The site on this target is mostly small and greasy: alanine, valine, leucine and proline, with one tyrosine and a few exposed backbone polar groups. Positive charges sit at its edge. A binder must cover the greasy surface closely, satisfy the polar groups and avoid setting like charges against each other. The target is an SH3b domain-containing protein, and the binder is a nanobody of 121 residues. Every structure and every change in binding described here is computed; none has been measured.

Target sequence: MSTRIFARAALVGAGALALLGPFTAGTAAASATGEQGGARVLAAPYAVVPYETVNVRTGPGTSYGILATVPAGQPLGAYCWTRGERITDNGYSNDVWVKLLEGYVSAVYLKGDEYGDLPASARC

Starting binder, the first baseline: QVQLVESGGGLVQAGGSLRLSCAASGFTFSSHMFWWYRQAPGKEREWVAAIDGGGDKTWYADSVKGRFTISRDNAKNTVYLQMNSLKPEDTAVYYCNVQLRDEDEILGEYWGQGTQVTVSA

A model of the two together, with the target as the first chain:
């Protein structure tokens, strides 16, 4: 049994922000105000799927604290991969860690290739 | 401003069907994965199903495979959970969930209020 515990972001009446729409004329044309398409939210471009219950850690190694556990089969949104502590387990050995919205998982426990099916080019 | 609102729950006899909806607002819907979870009385919340941003990939917990189907309608900013062949053990409050990352590094996981599903024997 695992419970994912994430810090709950306060739901700001950011709609008011969007409604107040920065009328700052062309400030920055930078369309920094162009981020008015809501919060500047970055969707995870990939999904990874653990084949067993896995720890989600604050960094790419077992010396980092555990944020949550995720059961086998539950997909996780993933952004990139990085190298970290080499993990040898279940007959696999791998130093690839996948960055999630919040935290890291060892690719040793992910279905797919050594990158959990992220492209090799998706290095952080 | 991010909101998720579940609906479609109710009382149904075993073997019956329900379709849950999760209406989303306050963010760009079409690129995000969504998850359904459920929580039965006295139990911990458990994952049920997930769908990717494009709707091309779906995933299911073993307990619901073949009976539940997750889908999305990007034009309506809505995620659905079609539940067929319902069993009393499917009785729970059902929640939809999205994880959002802000460029300002405000990390957020958002949940709806939940919708009750009760399956009578």
């Amino acid at each position: 049994m695992s419970t994912r515990i994430f810090a709950r972001a306060a739901l700001v009446g950011a709609g008011a922000l969007a409604l107040l729409g920065p009328f700052t004329a062309g400030t920055a044309a930078a369309s920094a105000t162009g981020e008015q398409g809501g919060a500047r939210v970055l969707a995870a471009p990939y999904a990874v799927v653990p084949y067993e219950t896995v720890n989600v850690r604050t960094g790419p190694g077992t010396s980092y604290g555990i944020l949550a556990t995720v059961p086998a089969g539950q997909p996780l949104g993933a952004y990139c991969w990085t190298r970290g502590e080499r993990i040898t387990d279940n007959g696999y050995s791998n130093d690839v860690w996948v960055k999630l919205l919040e935290g890291y998982v060892s690719a040793v426990y992910l279905k797919g290739d050594e990158y959990g099916d992220l492209p090799a080019s998706a290095r952080c | 401003q991010v909101q998720l609102v579940e609906s479609g729950g109710g009382l149904v006899q075993a073997g019956g069907s329900l379709r849950l909806s999760c209406a989303a607002s306050g963010f760009t819907f079409s690129s995000h994965m969504f998850w359904w979870y459920r929580q039965a009385p006295g139990k911990e919340r458990e994952w049920v199903a997930a769908i990717d941003g494009g709707g091309d990939k779906t995933w299911y917990a073993d307990s619901v495979k073949g009976r539940f189907t997750i889908s999305r309608d990007n034009a309506k900013n809505t995620v659905y959970l079609q539940m067929n062949s319902l069993k009393p053990e499917d009785t729970a409050v059902y929640y939809c969930n999205v994880q959002l990352r802000d460029e300002d590094e405000i990390l957020g996981e958002y949940w709806g209020q939940g919708t009750q599903v009760t399956v009578s024997a």

Residues are numbered sequentially along each chain as shown. In the starting model, the binder's CDR1 and framework residues M33, W35, Y37 and W47, with A50 and W59 of CDR2, gather around target P75 and its neighbours A47, V49, G73 and Q74. H32 packs against target V41 and A43. The CDR3 loop reaches target R40, V41, L42, Y79 and L101.

Candidate one carries W35P/L107V. In the baseline, W35 in CDR1 hydrogen-bonds through its side chain to the backbone of target P75, while L107 in CDR3 only brushes target A7. What happens when both change?

Result: predicted affinity falls a long way, and the baseline stays. The model finds no trustworthy placement, so there are no new contacts to read. Proline cannot replace tryptophan's side-chain hydrogen bond, which may contribute, though two mutations are in play.

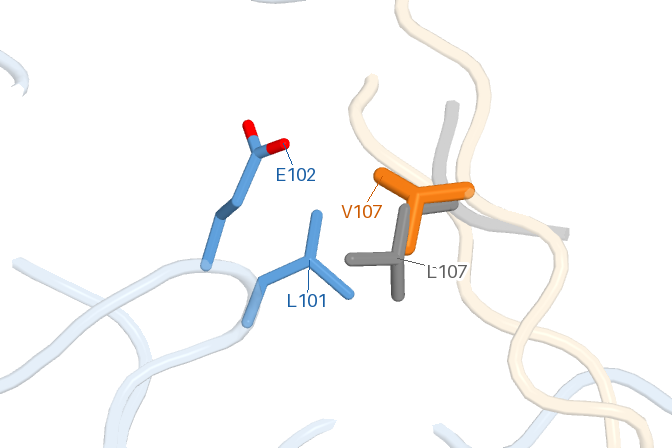
Close-up of L107V, the variant laid onto the earlier design's pose, near target L101 and E102; the old side chain is gray, the new one orange and the target blue. Throughout, dashed lines are the polar contacts of just the one model drawn; the text follows the consensus of the predictions, so the two can differ.

The next candidate is E103L/L107I, both in CDR3. E103 packs against target R40 and L42 and forms a salt bridge with R40; L107 grazes A7. Can greasy side chains at both positions match the baseline?

Result: by the model, binding is about as likely as before, so neither mutation is kept. L103 still packs on target L42, and its backbone now hydrogen-bonds with that of R40. I107 packs on target L101 and E102, while H32 loses V41. The new greasy contacts plausibly offset the lost salt bridge.

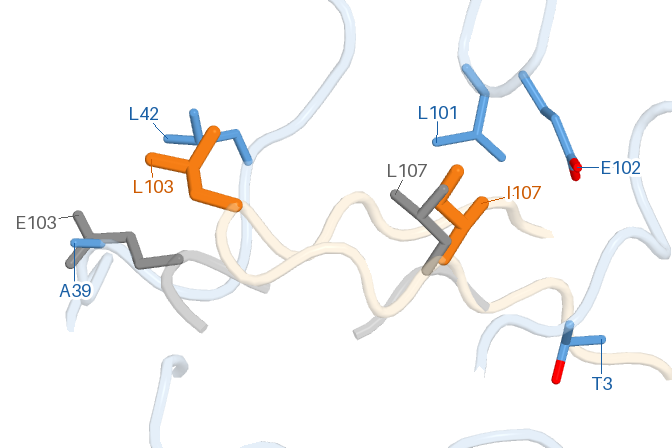
Close-up of L107I and E103L, the old binder laid onto the new pose, with target T3, A39, L42, L101 and E102.

Now take L107V/G108R. L107 still has only its slight touch on A7, and G108, next to it in CDR3, barely meets target L101. What do a smaller greasy residue and a long, charged one do here?

Result: the modelled interaction gets stronger, and V107 and R108 join the baseline. V107 packs on target Y79 and L101, a greasy match that may account for part of the gain. R108 makes only light contact with A29 and L101. Elsewhere, W35 gains G77 and E109 gains L101, while Y37 loses its hydrogen bond to Q74. Since L107V does well here, W35P looks the likelier source of the first candidate's trouble.

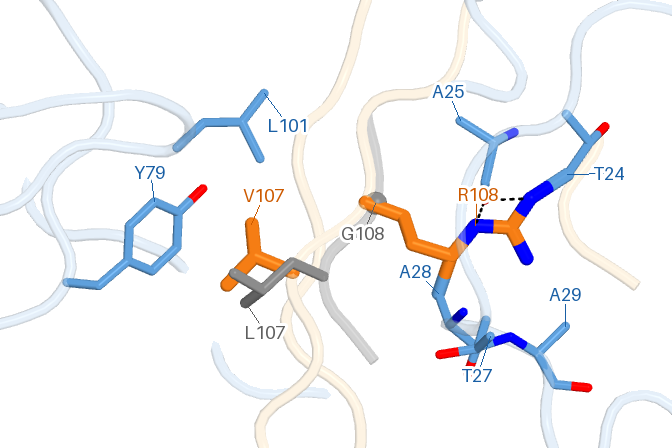
Close-up of L107V and G108R, the old binder laid onto the new pose, with target T24, A25, T27, A28, A29, Y79 and L101.

Consider A50M/R108V. A50 in CDR2 packs on target P75; R108 lightly touches A29 and L101. Does the site accept a longer side chain at 50 and an uncharged one at 108?

Result: this pair is expected to hurt badly, and the baseline is unchanged. No dependable pose emerges, so the contacts cannot say which mutation is responsible.

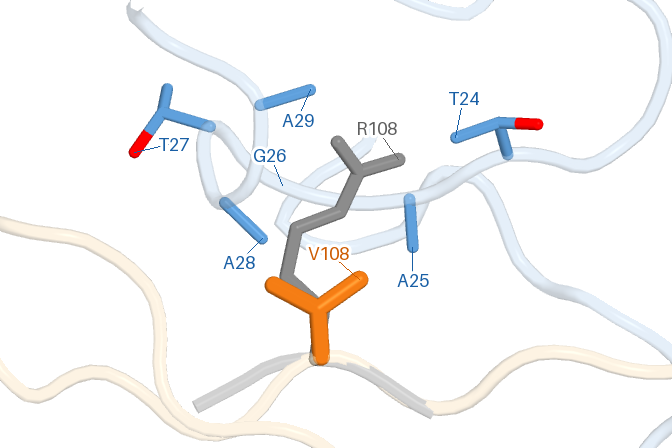
Close-up of R108V, the variant laid onto the earlier design's pose, with target T24, A25, G26, T27, A28 and A29.

F27W/R108K is a gentler-looking pair: one aromatic for another, one positive charge for another. F27 in CDR1 has no steady contact with the target, and R108 has its light touch on A29 and L101. Does keeping the chemical class keep the binding?

Result: it does not, by the model. Predicted affinity drops steeply, the pose is again unreliable, and the baseline stands. Nothing in the contacts explains why.

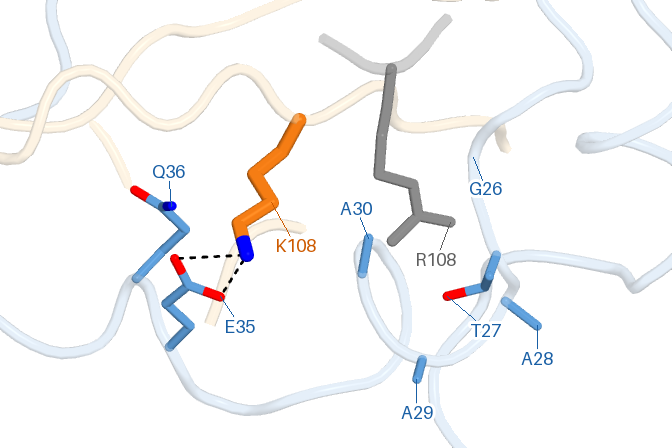
Close-up of R108K, with target G26, T27, A28, A29, A30, E35 and Q36.

The candidate R101A/V107M changes two CDR3 residues that both pack on target Y79; V107 also packs on L101. What follows from trimming one and lengthening the other?

Result: predicted affinity rises, and A101 and M107 enter the baseline. M107 keeps its packing on Y79, and the backbone of A101 hydrogen-bonds with that of target A43. E103 regains its packing and salt bridge with R40. Removing a positive charge from a region that holds target R40 and K99 may help, but the two mutations are not separated.

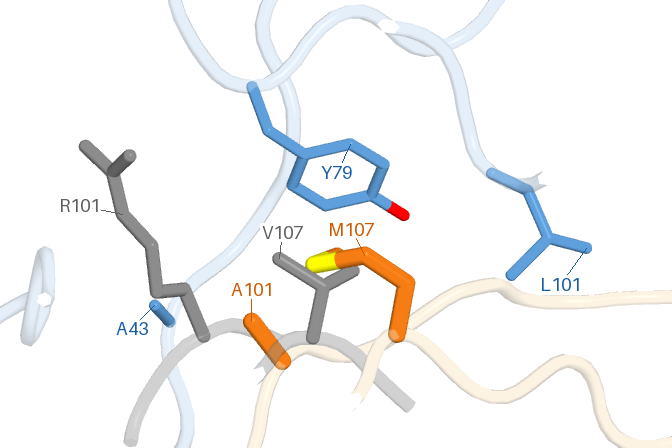
Close-up of R101A and V107M, with target A43, Y79 and L101.

S31G/M107R comes next. S31 in CDR1 barely reaches target A44, and M107 packs on Y79. Can position 107 carry a positive charge?

Result: the pair is far less likely to bind, by the model, and is dropped. The pose is a different one. R107 packs on target L101 and its side chain hydrogen-bonds to that residue's backbone, but it lies close to target K99. Repulsion between these like charges is a plausible cost; G31 merely grazes A43.

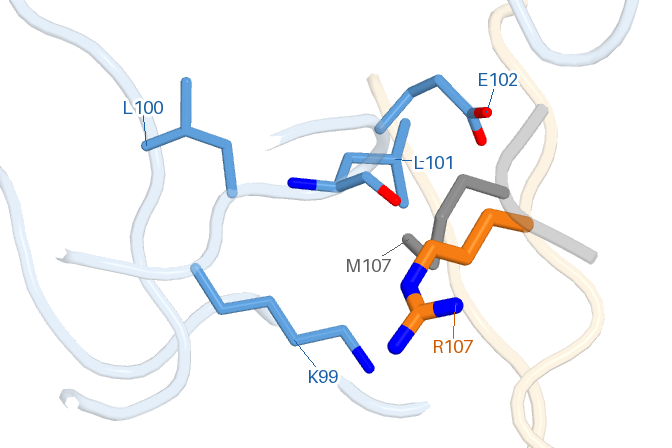
Close-up of M107R, the old binder laid onto the new pose, with target K99, L100, L101 and E102.

In W35Y/D102Y, W35 starts with its hydrogen bond to the P75 backbone and packing on target L76 and G77. D102 in CDR3 only skims L42. Will two tyrosines serve as well?

Result: the modelled interaction gets weaker, and the baseline holds. Y35 keeps the hydrogen bond and packs on Q74, but gives up L76 and G77. Y102 gains A39 and V41, yet M33 loses A47 and Q99 loses a hydrogen bond to Y79. The smaller aromatic at 35 may simply cover less greasy surface.

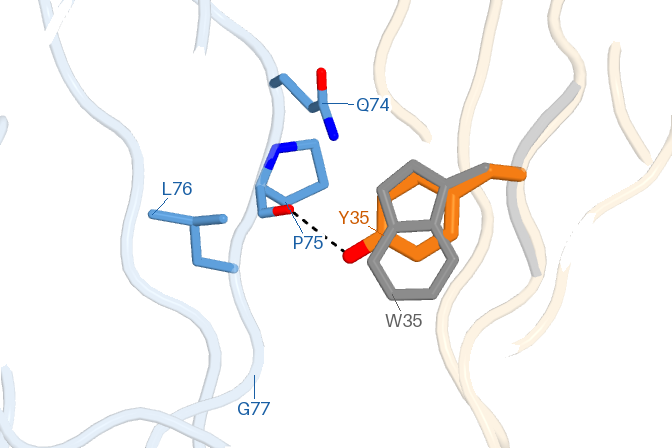
Close-up of W35Y, the old binder laid onto the new pose, with target Q74, P75, L76 and G77.

E103Q/R108M removes a charge at each position. E103 has its packing and salt bridge with target R40; R108 just touches L101. How much do those charges matter?

Result: predicted affinity falls sharply, so both charges stay in the baseline. Q103 packs on L42 without the salt bridge, M108 packs on target I5, and Q99 loses its hydrogen bond to Y79. The missing salt bridge is an incomplete explanation, because E103L lost it too and roughly held level.

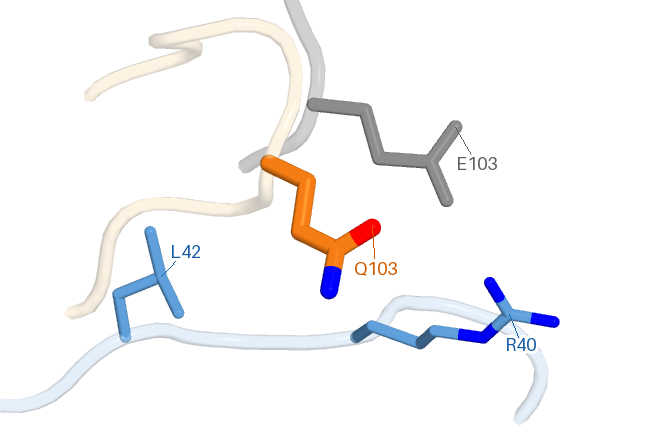
Close-up of E103Q, the old binder laid onto the new pose, with target R40 and L42.

With F27Y/E109A, F27 now barely meets target L42, while E109 in CDR3 packs on L101. What does adding a hydroxyl at one position and cutting back the other do?

Result: hardly anything, by the model, and the baseline is retained. Y27 packs on L42, A109 only grazes L101, and the E103 salt bridge with R40 disappears. The gain and losses appear to balance.

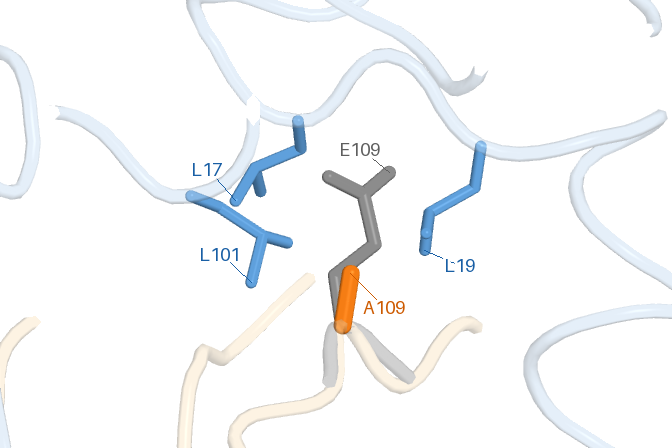
Close-up of E109A, the old binder laid onto the new pose, with target L17, L19 and L101.

S30K/E109I pairs a CDR1 residue that has no steady target contact with E109, which packs on L101. Does a greasy side chain suit 109 better?

Result: this candidate is expected to hurt severely, and it is set aside. The model cannot place it reliably. Losing E109's own contact is unlikely to be the whole story, since E109A was tolerated; the cause stays open.

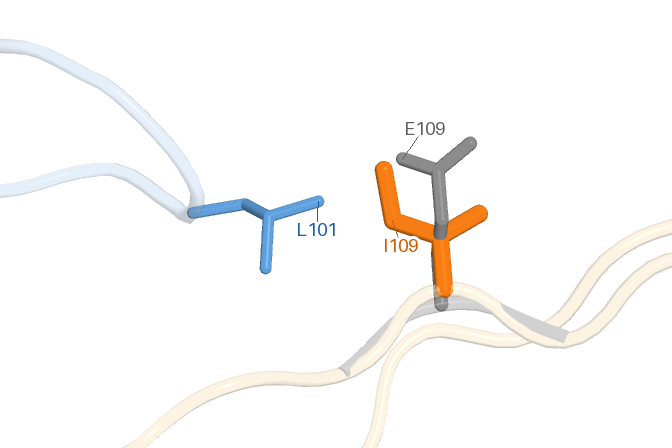
Close-up of E109I, the variant laid onto the earlier design's pose, with target L101.

S30E/W35Y puts a negative charge at 30, still without a steady contact to lose, and tyrosine at 35, where W35 bonds to the P75 backbone and packs on L76 and G77. How does this combination fare?

Result: predicted affinity collapses, leaving the baseline as it was. The binder adopts a different pose. Y35 again keeps the hydrogen bond and packs on Q74 but misses L76 and G77, while E30 touches nothing steadily. Reduced greasy cover at 35 may contribute, but it doesn't isolate the cause.

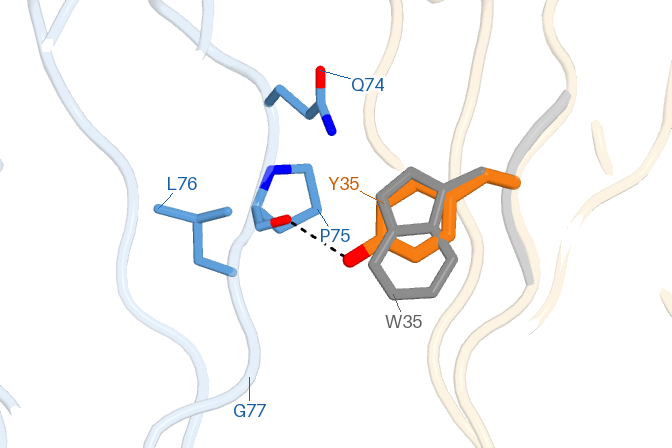
Close-up of W35Y, the old binder laid onto the new pose, with target Q74, P75, L76 and G77.

L100A/E105G shrinks two CDR3 residues. L100 packs on target L42; E105 has no steady contact. Is giving up a greasy contact affordable?

Result: the modelled interaction becomes far stronger, and A100 and G105 are carried forward. The pose differs from the earlier one. A100 has no steady contact, while G105 lightly touches target A39, R40, V41 and L42. Smaller side chains may let the loop settle differently, but the contacts alone don't account for so large a gain, nor do they divide the credit.

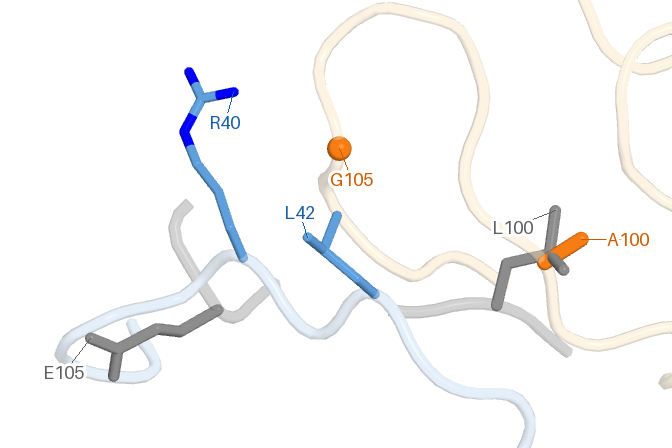
Close-up of E105G and L100A, the old binder laid onto the new pose, with target R40 and L42.

A50F/E109N tests bulk at 50, where A50 packs on target P75, and a neutral polar residue at 109, where E109 now only grazes A10 and L101. Is there room?

Result: predicted affinity is essentially level, and the baseline remains. F50 still packs on P75 and N109 packs on L101. H32 gains a side-chain hydrogen bond to the L42 backbone, but M33 loses P75 and W59 loses A47. The aromatic ring may gain contact only at its neighbours' expense. Size alone therefore does not explain the failure of the pair containing A50M.

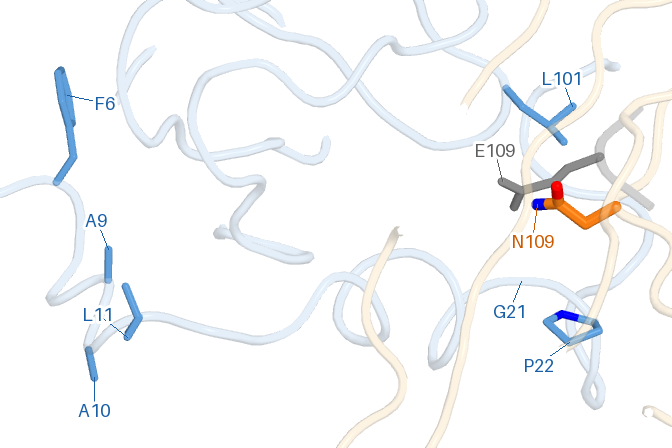
Close-up of E109N, with target F6, A9, A10, L11, G21, P22 and L101.

G53P/M107V alters G53 in CDR2, which has no steady target contact, and returns valine to 107, where M107 packs on Y79. Does either greasy residue at 107 have an edge?

Result: none that the model can see, so the baseline is kept. V107 packs on target L42 and L101 instead of Y79, and P53 touches nothing steadily. H32 gains its hydrogen bond to the L42 backbone, while W35 loses G77 and W59 loses A47. One set of contacts seems to replace another.

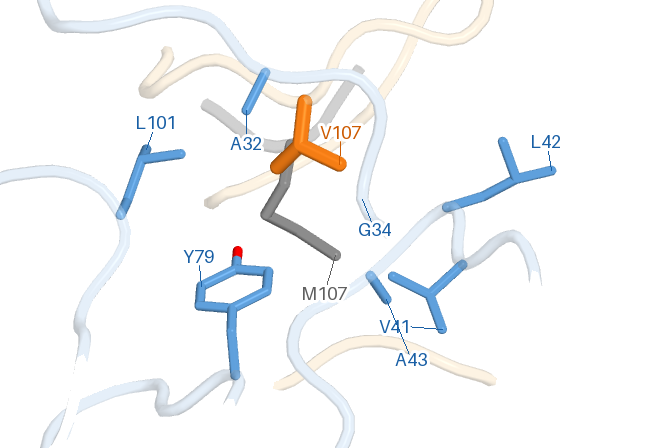
Close-up of M107V, with target A32, G34, V41, L42, A43, Y79 and L101.

The best design overall is thus the baseline that came out of L100A/E105G. It differs from the start by L100A/R101A/E105G/L107M/G108R, and its predicted affinity is far above the starting binder's: QVQLVESGGGLVQAGGSLRLSCAASGFTFSSHMFWWYRQAPGKEREWVAAIDGGGDKTWYADSVKGRFTISRDNAKNTVYLQMNSLKPEDTAVYYCNVQAADEDGIMREYWGQGTQVTVSA

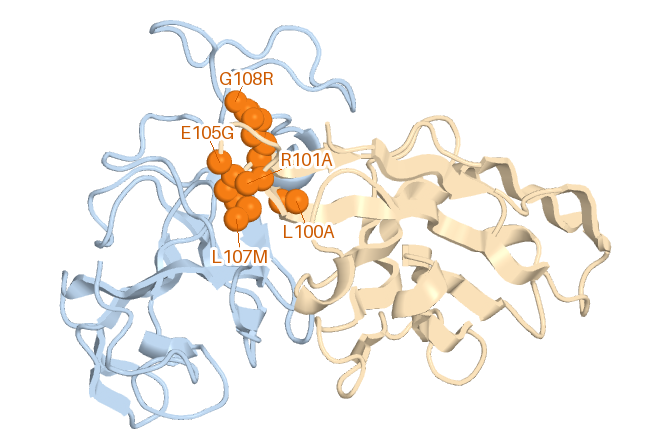
The whole final complex, with the target pale blue, the binder pale orange and the side chains that differ from the start shown as orange spheres.

What does this target want from a binder? The predictions favor a broad, largely aromatic base around target P75. W35 supplies a hydrogen bond to the P75 backbone and packing on L76 and G77; every pair that replaced it, with proline or tyrosine, lost ground. M33, W47 and W59 also cover this greasy patch, and Y37 hydrogen-bonds to Q74, though none of these was varied. At 50, alanine suffices and phenylalanine brings no clear gain.

In CDR3, position 107 suits an uncharged, greasy side chain that can reach Y79 or L101: valine and methionine both appear in improved designs, while arginine, close to K99, appears in a much weaker one. Q99 adds a hydrogen bond to Y79 and packing on L101. Small residues at 100, 101 and 105 are favored, with the credit shared within their pairs. Arginine at 108 is worth keeping, since valine, lysine and methionine there all came in failing pairs, though its contacts are too slight to say why. The salt bridge from E103 to R40 looks optional, as it is absent from the final model's main contacts. What to avoid, then, is cutting back W35 or placing positive charge near K99; changes at S30 also call for caution, since both came in failing pairs.